Minibinder design against a Limnobacter Hpt domain-containing protein

Target sequence: MTKTNESKIRLSGLIDMDDTLQRLGDDQQLFYQVLRWFAADLPNTLAGIETCLVSGDAQKTREAVHKLKGSAANAGATGLHAMVVEAEQLCKANELAKVKTRMVSVRQEINQIITLIEQLDD

Starting binder, 93 residues: NEEDEDEDEDDGGGEEGRKRRLRRRFRRMKRFLKDIMNTIKKNYPKKERRLFLRLARRSLRKKAYQAKDPELRRRLLEQTEETVEELEELSRQ

This is the structural model for those sequences.
């Protein structure tokens, strides 16, 4: 089993690879480019959410979280998407301390996704 | 889009079933590509958006060529160019 195949298996636990690929016409090059854009944008999106949390502005935090929700949906990151949907609801309820707690798990999954997608290029 | 014929429908068998599945998947694909362009247009330079357009056109054309019926294939190829034009317009917003 090659290293790329191993990364694909691990990534399939975080990304709905089959469904997302199908939605892109089974075009692997397009699919992996979409994943690369997703991974490249994640650090800035995460930093934006954390900046908004420090500010204490629930509306701005919600908007930043909503951006991540859309990106996760486009990438087929179903586990991440579910966590972000919950975080957005907590923003609506002005429960920013709980959002901060949830961001620990969100950050962990983002880091795994970035690592695995970068390994696909090898 | 709420107007979609859902992918949950049993398309039946034979050539007519194959055509219905292809039409449904092509429509779903067009919608998804527009969603992706709306996401990347805010974050990425024109060079990256042009790459997306090129890959999207290729992917839609490959899907259209899965149609065995020449008339269906022609219609899907026309829809491909229409969709690429829509994506180009979204990219400029």
């Amino acid at each position: 089993m090659t290293k790329t195949n191993e990364s694909k298996i691990r990534l399939s636990g975080l990304i709905d690879m089959d469904d997302t690929l199908q939605r892109l016409g089974d075009d692997q090059q397009l699919f992996y480019q979409v994943l690369r854009w997703f991974a490249a944008d994640l650090p800035n999106t995460l930093a934006g959410i954390e900046t908004c949390l420090v500010s204490g502005d629930a509306q701005k935090t919600r908007e930043a979280v909503h951006k991540l929700k859309g990106s996760a949906a486009n990438a087929g990151a179903t586990g991440l998407h579910a966590m972000v949907v919950e975080a957005e609801q907590l923003c609506k309820a002005n429960e920013l301390a709980k959002v901060k707690t949830r961001m620990v798990s969100v950050r962990q999954e983002i880091n795994q996704i970035i690592t695995l997608i970068e390994q696909l290029d090898d | 889009n709420e107007e979609d014929e859902d992918e949950d429908e049993d398309d039946g068998g034979g050539e007519e079933g194959r055509k219905r599945r292809l039409r449904r998947r092509f429509r779903r694909m067009k919608r998804f590509l527009k969603d992706i362009m709306n996401t990347i247009k805010k974050n990425y330079p024109k060079k990256e958006r042009r790459l997306f357009l090129r890959l999207a056109r290729r992917s839609l054309r490959k899907k259209a060529y899965q149609a065995k019926d020449p008339e269906l294939r022609r219609r899907l190829l026309e829809q491909t160019e229409e969709t690429v034009e829509e994506l180009e317009e979204l990219s400029r917003q």

The site was a mostly helical patch of the target, with a loop at G25, D26 and D27. It combined nonpolar L24, L30, V34 and W37 with polar residues such as Q29, Q33 and N74. The binder met it with its second and third helices and the loop between them. Every structure and outcome here was computed, and nothing was measured.

Round 1 paired F52→V with R58→G, and against the starting design the computed result was strongly negative for binding. Binder F52 had rested on target L30 and W37, whereas the smaller valine reached only W37. Glycine gave up the arginine's salt bridge to target D27 and hydrogen bond to Q29. Either loss could have been responsible.

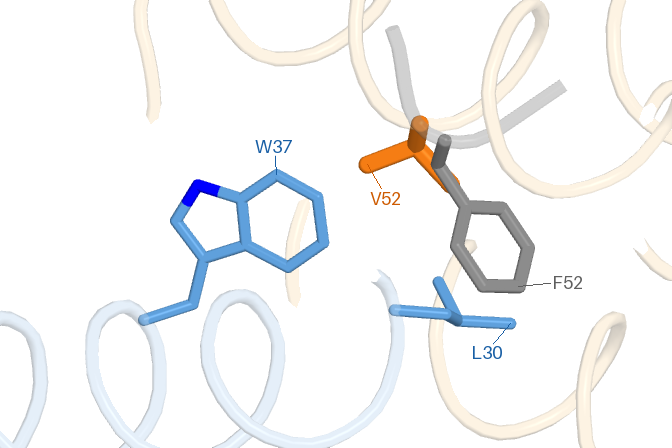
F52→V beside target L30 and W37, with the old side chain gray, the new one orange and target residues blue. Dashes in these pictures mark polar contacts in a single prediction; the description keeps to bonds found in a majority of the models.

With S59→A in round 2, predicted binding stayed put. Alanine still lay against target D27 but had no hydroxyl to bond with the backbone of L24, so that hydrogen bond appeared dispensable. Serine was retained.

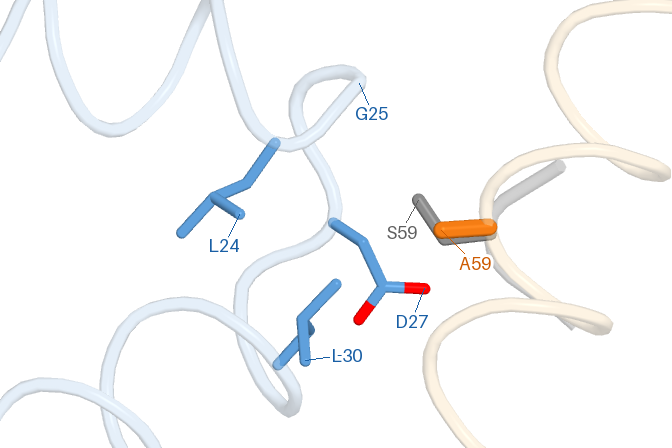
S59→A with target L24, G25, D27 and L30.

The prediction for round 3 was that Y44→F strengthened binding. In the binder's loop, tyrosine had touched target W37 and hydrogen-bonded to its backbone. Phenylalanine lost the bond but made contact with A40 and D41 as well as W37. Without the hydroxyl, the ring may have been free to settle more fully against the target helix. This variant became the best design so far.

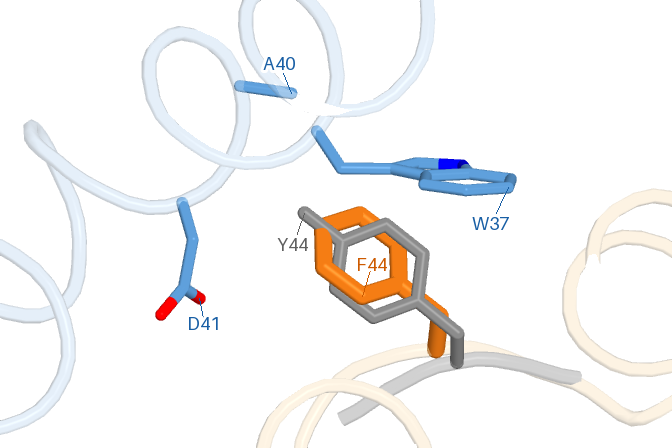
Y44→F with target W37, A40 and D41.

As for R28→K in round 4, the binder was modelled to bind about as well as before. Arginine had formed a salt bridge with target D19 and a hydrogen bond with Q22, while lysine held no lasting contact. Those gains may have been offset by arginine's closeness to the like-charged target R23. The mutation was not kept.

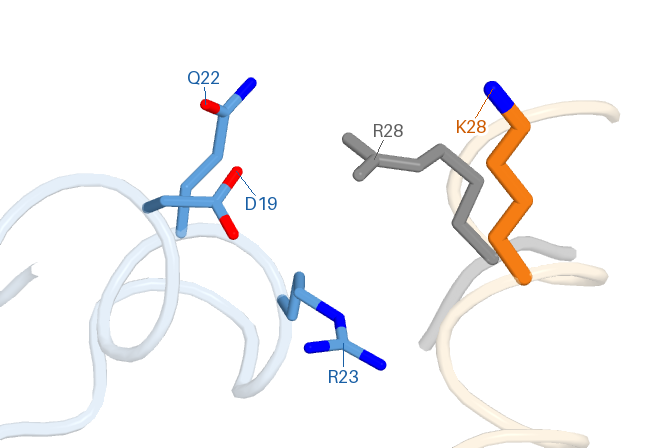
R28→K with target D19, Q22 and R23.

Taken as a whole, round 5's I36→Y and E48→W variant was expected to bind less tightly than the best design so far. Tyrosine extended the isoleucine's contact with target V34 to W37 and N74. Tryptophan still touched target W37 but lost the glutamate's hydrogen bond to it. The added bulk may have fitted poorly, though neither mutation was tested separately.

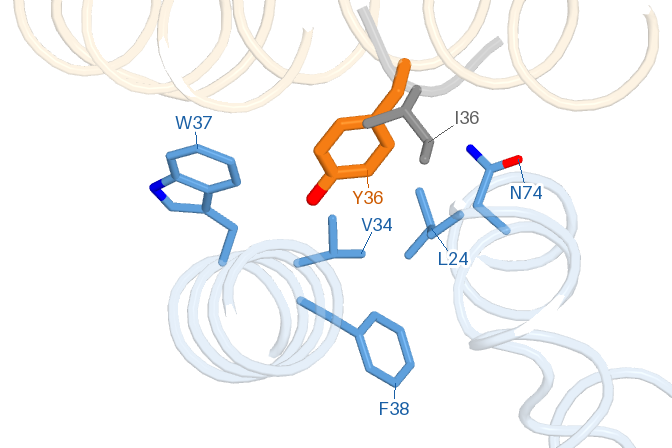
I36→Y with target L24, V34, W37, F38 and N74.

Round 6 combined F32→S and E48→D, and the computed result was positive for binding. Serine traded the ring's contacts with target T20, R23, L24 and N74 for a hydrogen bond to R23. The shorter aspartate stayed against target W37 without hydrogen-bonding to it. Elsewhere, binder R25 reached target Q22, binder I36 touched N74, and binder K62 formed a salt bridge with D27. Smaller side chains may have let the helices seat better, but the credit could not be divided. Both mutations were carried forward.

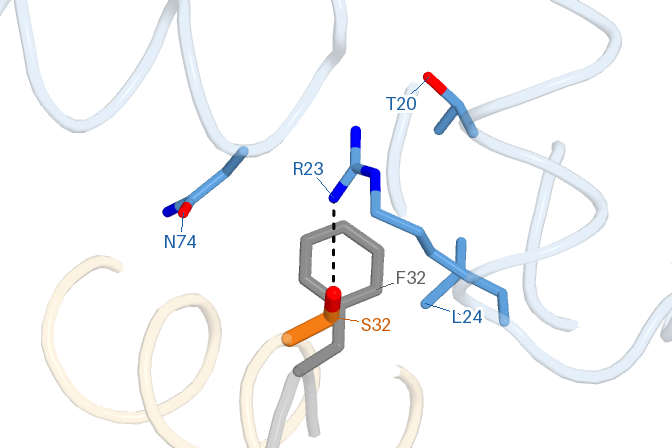
F32→S with target T20, R23, L24 and N74.

When L51→Q was made in round 7, modelled binding held level. Glutamine lay against target Q33 and W37 as leucine had, suggesting that this third-helix position could accept a polar side chain of similar size. Leucine stayed.

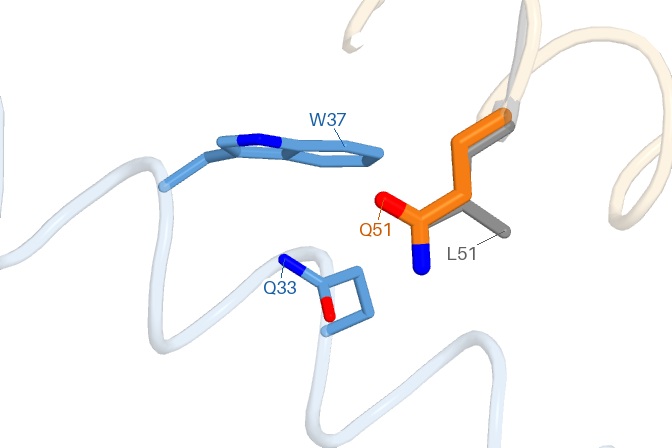
L51→Q with target Q33 and W37.

In round 8, L55→M was predicted to leave binding unchanged and was not adopted. Methionine, also long and nonpolar, covered the same target residues, Q29, L30 and Q33. Binder K62 lost its salt bridge to target D27 at no apparent net cost.

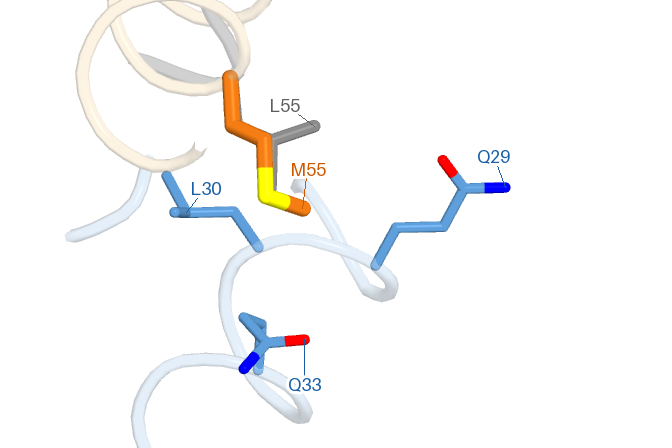
L55→M with target Q29, L30 and Q33.

As for I36→R in round 9, the binder ended up far worse in predicted binding. Isoleucine had sat against target V34 and N74, and the variant could not be placed reliably on the target. A long, charged side chain was probably a poor match for the nonpolar surface around V34.

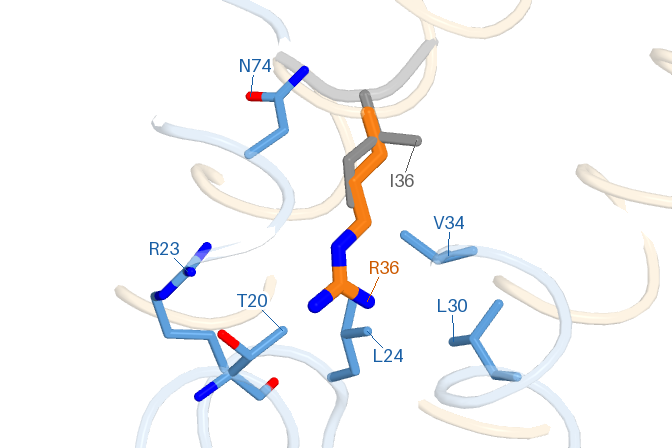
I36→R laid onto the earlier design's pose, with target T20, R23, L24, L30, V34 and N74.

The round 10 variant, R25→K with L55→V, was expected to bind much less tightly than the best design so far. Lysine only grazed target Q22, which arginine had leaned on. Valine kept target L30 but fell short of Q29 and Q33. Since methionine had been tolerated, lost reach at binder position 55 was a plausible cause, though R25→K may have contributed.

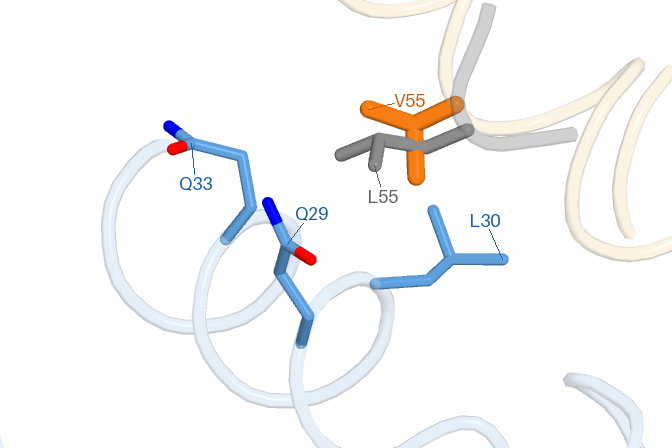
L55→V with target Q29, L30 and Q33.

Round 11 tested L51→I, which computed as flat for binding and was not kept. Isoleucine held on to target W37 but no longer touched Q33. Together with the glutamine result, this suggested a fairly forgiving position.

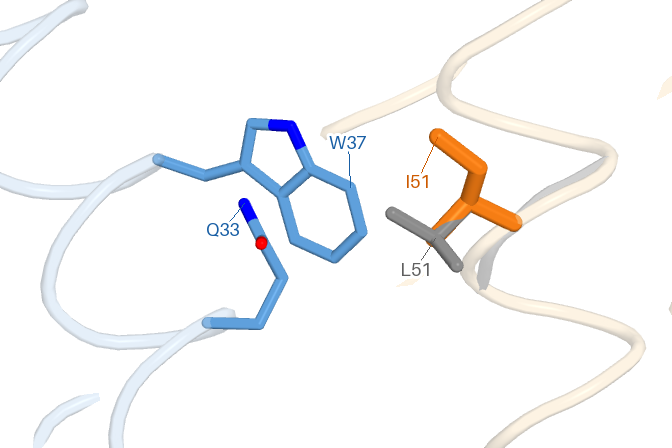
L51→I with target Q33 and W37.

With S32→T in round 12, expected binding stayed where it was. Threonine rested against target R23 without the serine's hydrogen bond, so that bond alone was unlikely to explain the gain in round 6. Serine remained.

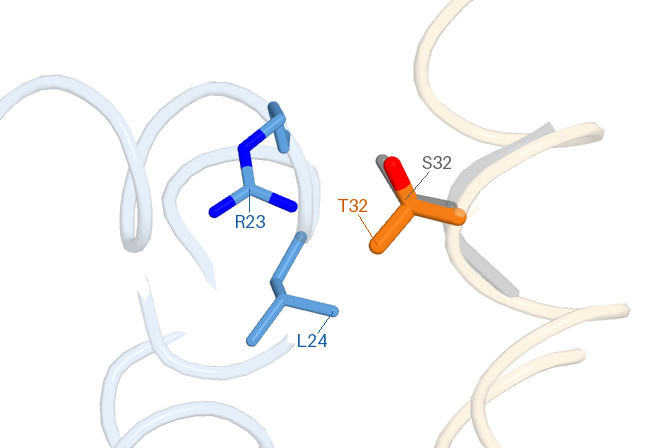
S32→T with target R23 and L24.

The prediction in round 13 was that M29→E with K63→R greatly weakened binding. Binder M29 had lain on target L24 and G25, while binder K63 had touched G25 and formed a salt bridge with D26. No trustworthy pose emerged for the variant. Arginine preserved the charge, whereas glutamate replaced a nonpolar contact with a negative charge near an acidic loop. That made M29→E the likelier culprit, though it was not isolated.

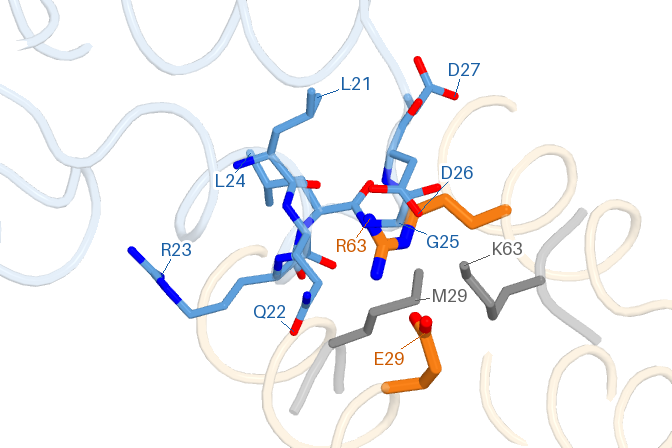
M29→E and K63→R laid onto the earlier design's pose, with target residues L21 through D27.

As for round 14's R58→E and S59→L, modelled binding ended up far worse. Glutamate lost the arginine's bonds to target D27 and Q29 and may have been repelled by D27. Leucine touched target L24, G25 and D27 but lacked the serine's hydrogen bond, and binder L55 lost contact with Q29 and Q33. Alanine had managed without that bond, so charge reversal, crowding or both seemed more likely causes.

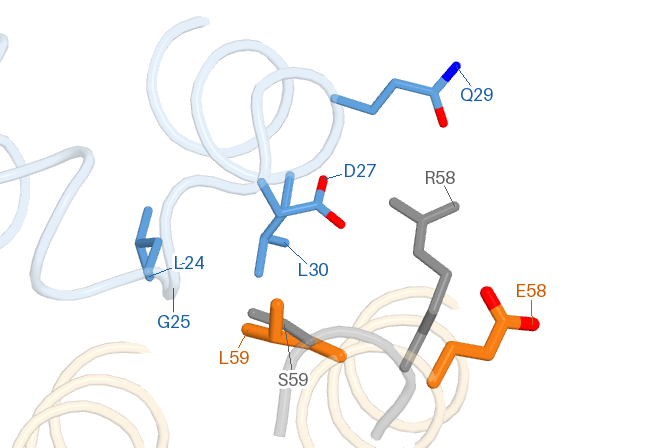
S59→L and R58→E with target L24, G25, D27, Q29 and L30.

Taken together, I36→F and F44→Y in round 15 were expected to bind less tightly than the best design so far. At binder position 36, phenylalanine added target L24 to the contacts with V34 and N74. Tyrosine regained its hydrogen bond to the backbone of target W37 but left A40 and D41. This undid the round 3 mutation and could account for the decline, leaving the effect of I36→F uncertain.

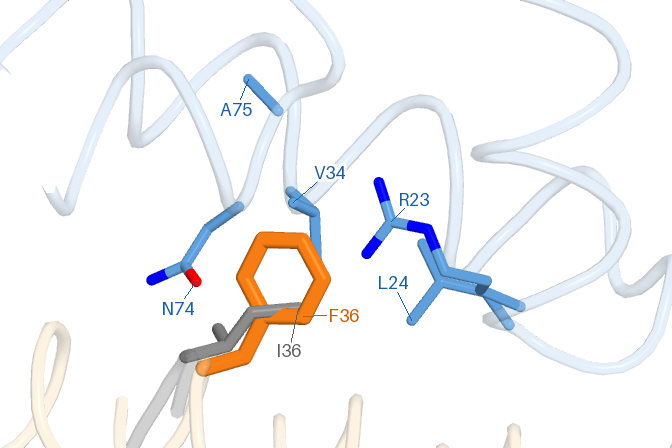
I36→F with target R23, L24, V34, N74 and A75.

Round 16 joined R28→K to F44→W, and the computed result was negative for binding. Lysine lost the arginine's bonds to target D19 and Q22 and only brushed R23. Tryptophan kept target W37 but, like tyrosine, missed A40 and D41. Because R28→K alone had made little difference in an earlier design, the larger ring was the more probable cause.

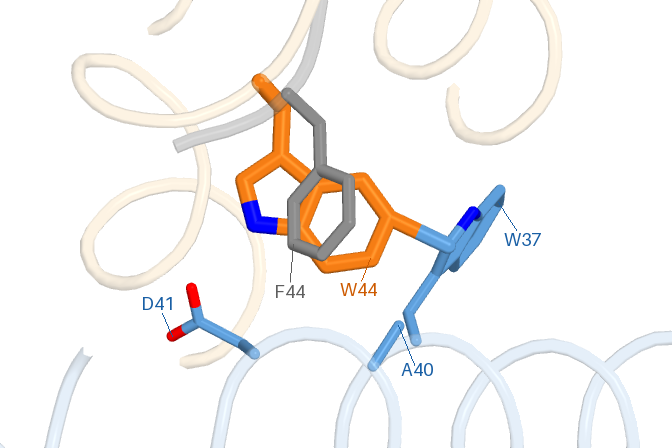
F44→W with target W37, A40 and D41.

When I40→T and R58→L were made in round 17, predicted binding went down. The smaller, polar threonine lost the isoleucine's contact with target W37, and leucine could not replace the arginine's bonds to target D27 and Q29. The two losses could not be weighed separately.

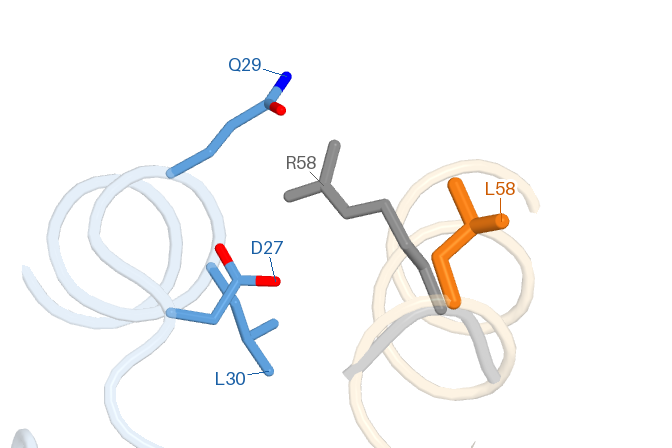
R58→L with target D27, Q29 and L30.

In round 18, D48→M with S59→N was predicted to weaken binding sharply. Methionine made only faint contact with target W37, where aspartate had rested. Asparagine kept the hydrogen bond to the backbone of target L24 but touched L30 in place of D27. Binder S32, L51 and K63 also lost contacts, hinting that one or both larger side chains had shifted the interface.

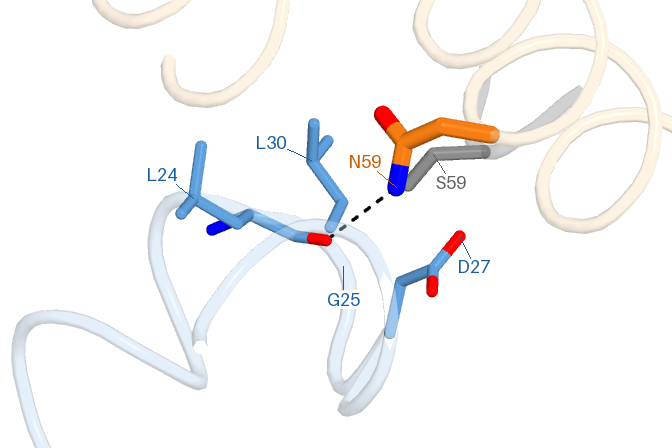
S59→N with target L24, G25, D27 and L30.

As for K62→H in round 19, the binder was expected to bind about as well as before. Histidine, shorter and mostly uncharged, lost the salt bridge to target D27 and formed no stable contact. As in round 8, that bridge seemed optional, perhaps because binder R58 also paired with D27. Lysine was retained.

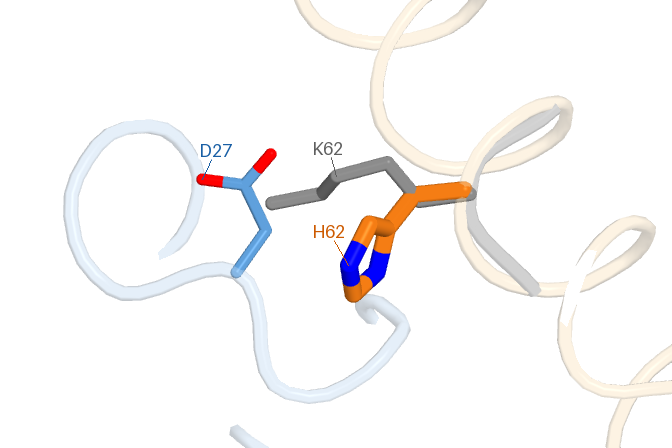
K62→H with target D27.

The best design overall came from round 6 and carried F32→S, Y44→F and E48→D. It had a confidently modelled interface and was predicted to bind far better than the starting design.

Final binder: NEEDEDEDEDDGGGEEGRKRRLRRRFRRMKRSLKDIMNTIKKNFPKKDRRLFLRLARRSLRKKAYQAKDPELRRRLLEQTEETVEELEELSRQ

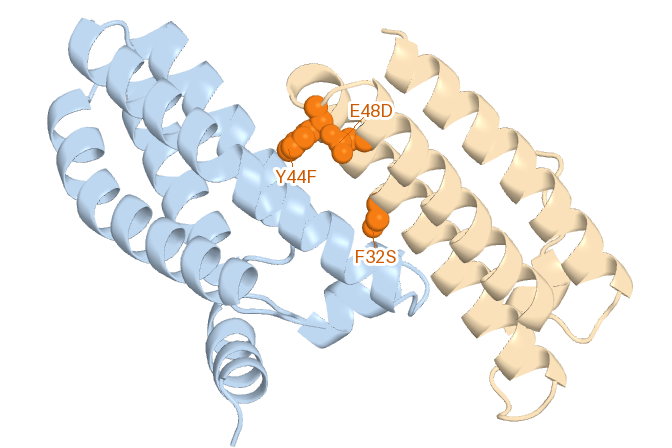
The whole final complex, with the target pale blue, the binder pale orange and the side chains that differ from the start as orange spheres.

For this target, the predictions favored nonpolar cover over L24, L30, V34 and W37, supplied by binder M29, I36, I40, F52 and L55. Binder position 44 did best with phenylalanine, which reached target A40 and D41 as well as W37. Position 55 accepted leucine or methionine. Around the target's acidic loop, the favored design placed binder R58 against D27 and Q29, and binder K63 against D26. Every variant that replaced R58 fared worse, though each carried a second mutation.

The predictions also favored short side chains at binder positions 32 (serine or threonine), 48 (aspartate) and 59 (serine or alanine), while positions 28, 51 and 62 tolerated the single substitutions tried. The clearest thing to avoid was arginine at binder position 36, followed by tyrosine or tryptophan at 44. Evidence from paired mutations also cautioned against acidic residues at 29 or 58, smaller side chains at 40, 52 or 55, and added bulk at 36, 48 or 59.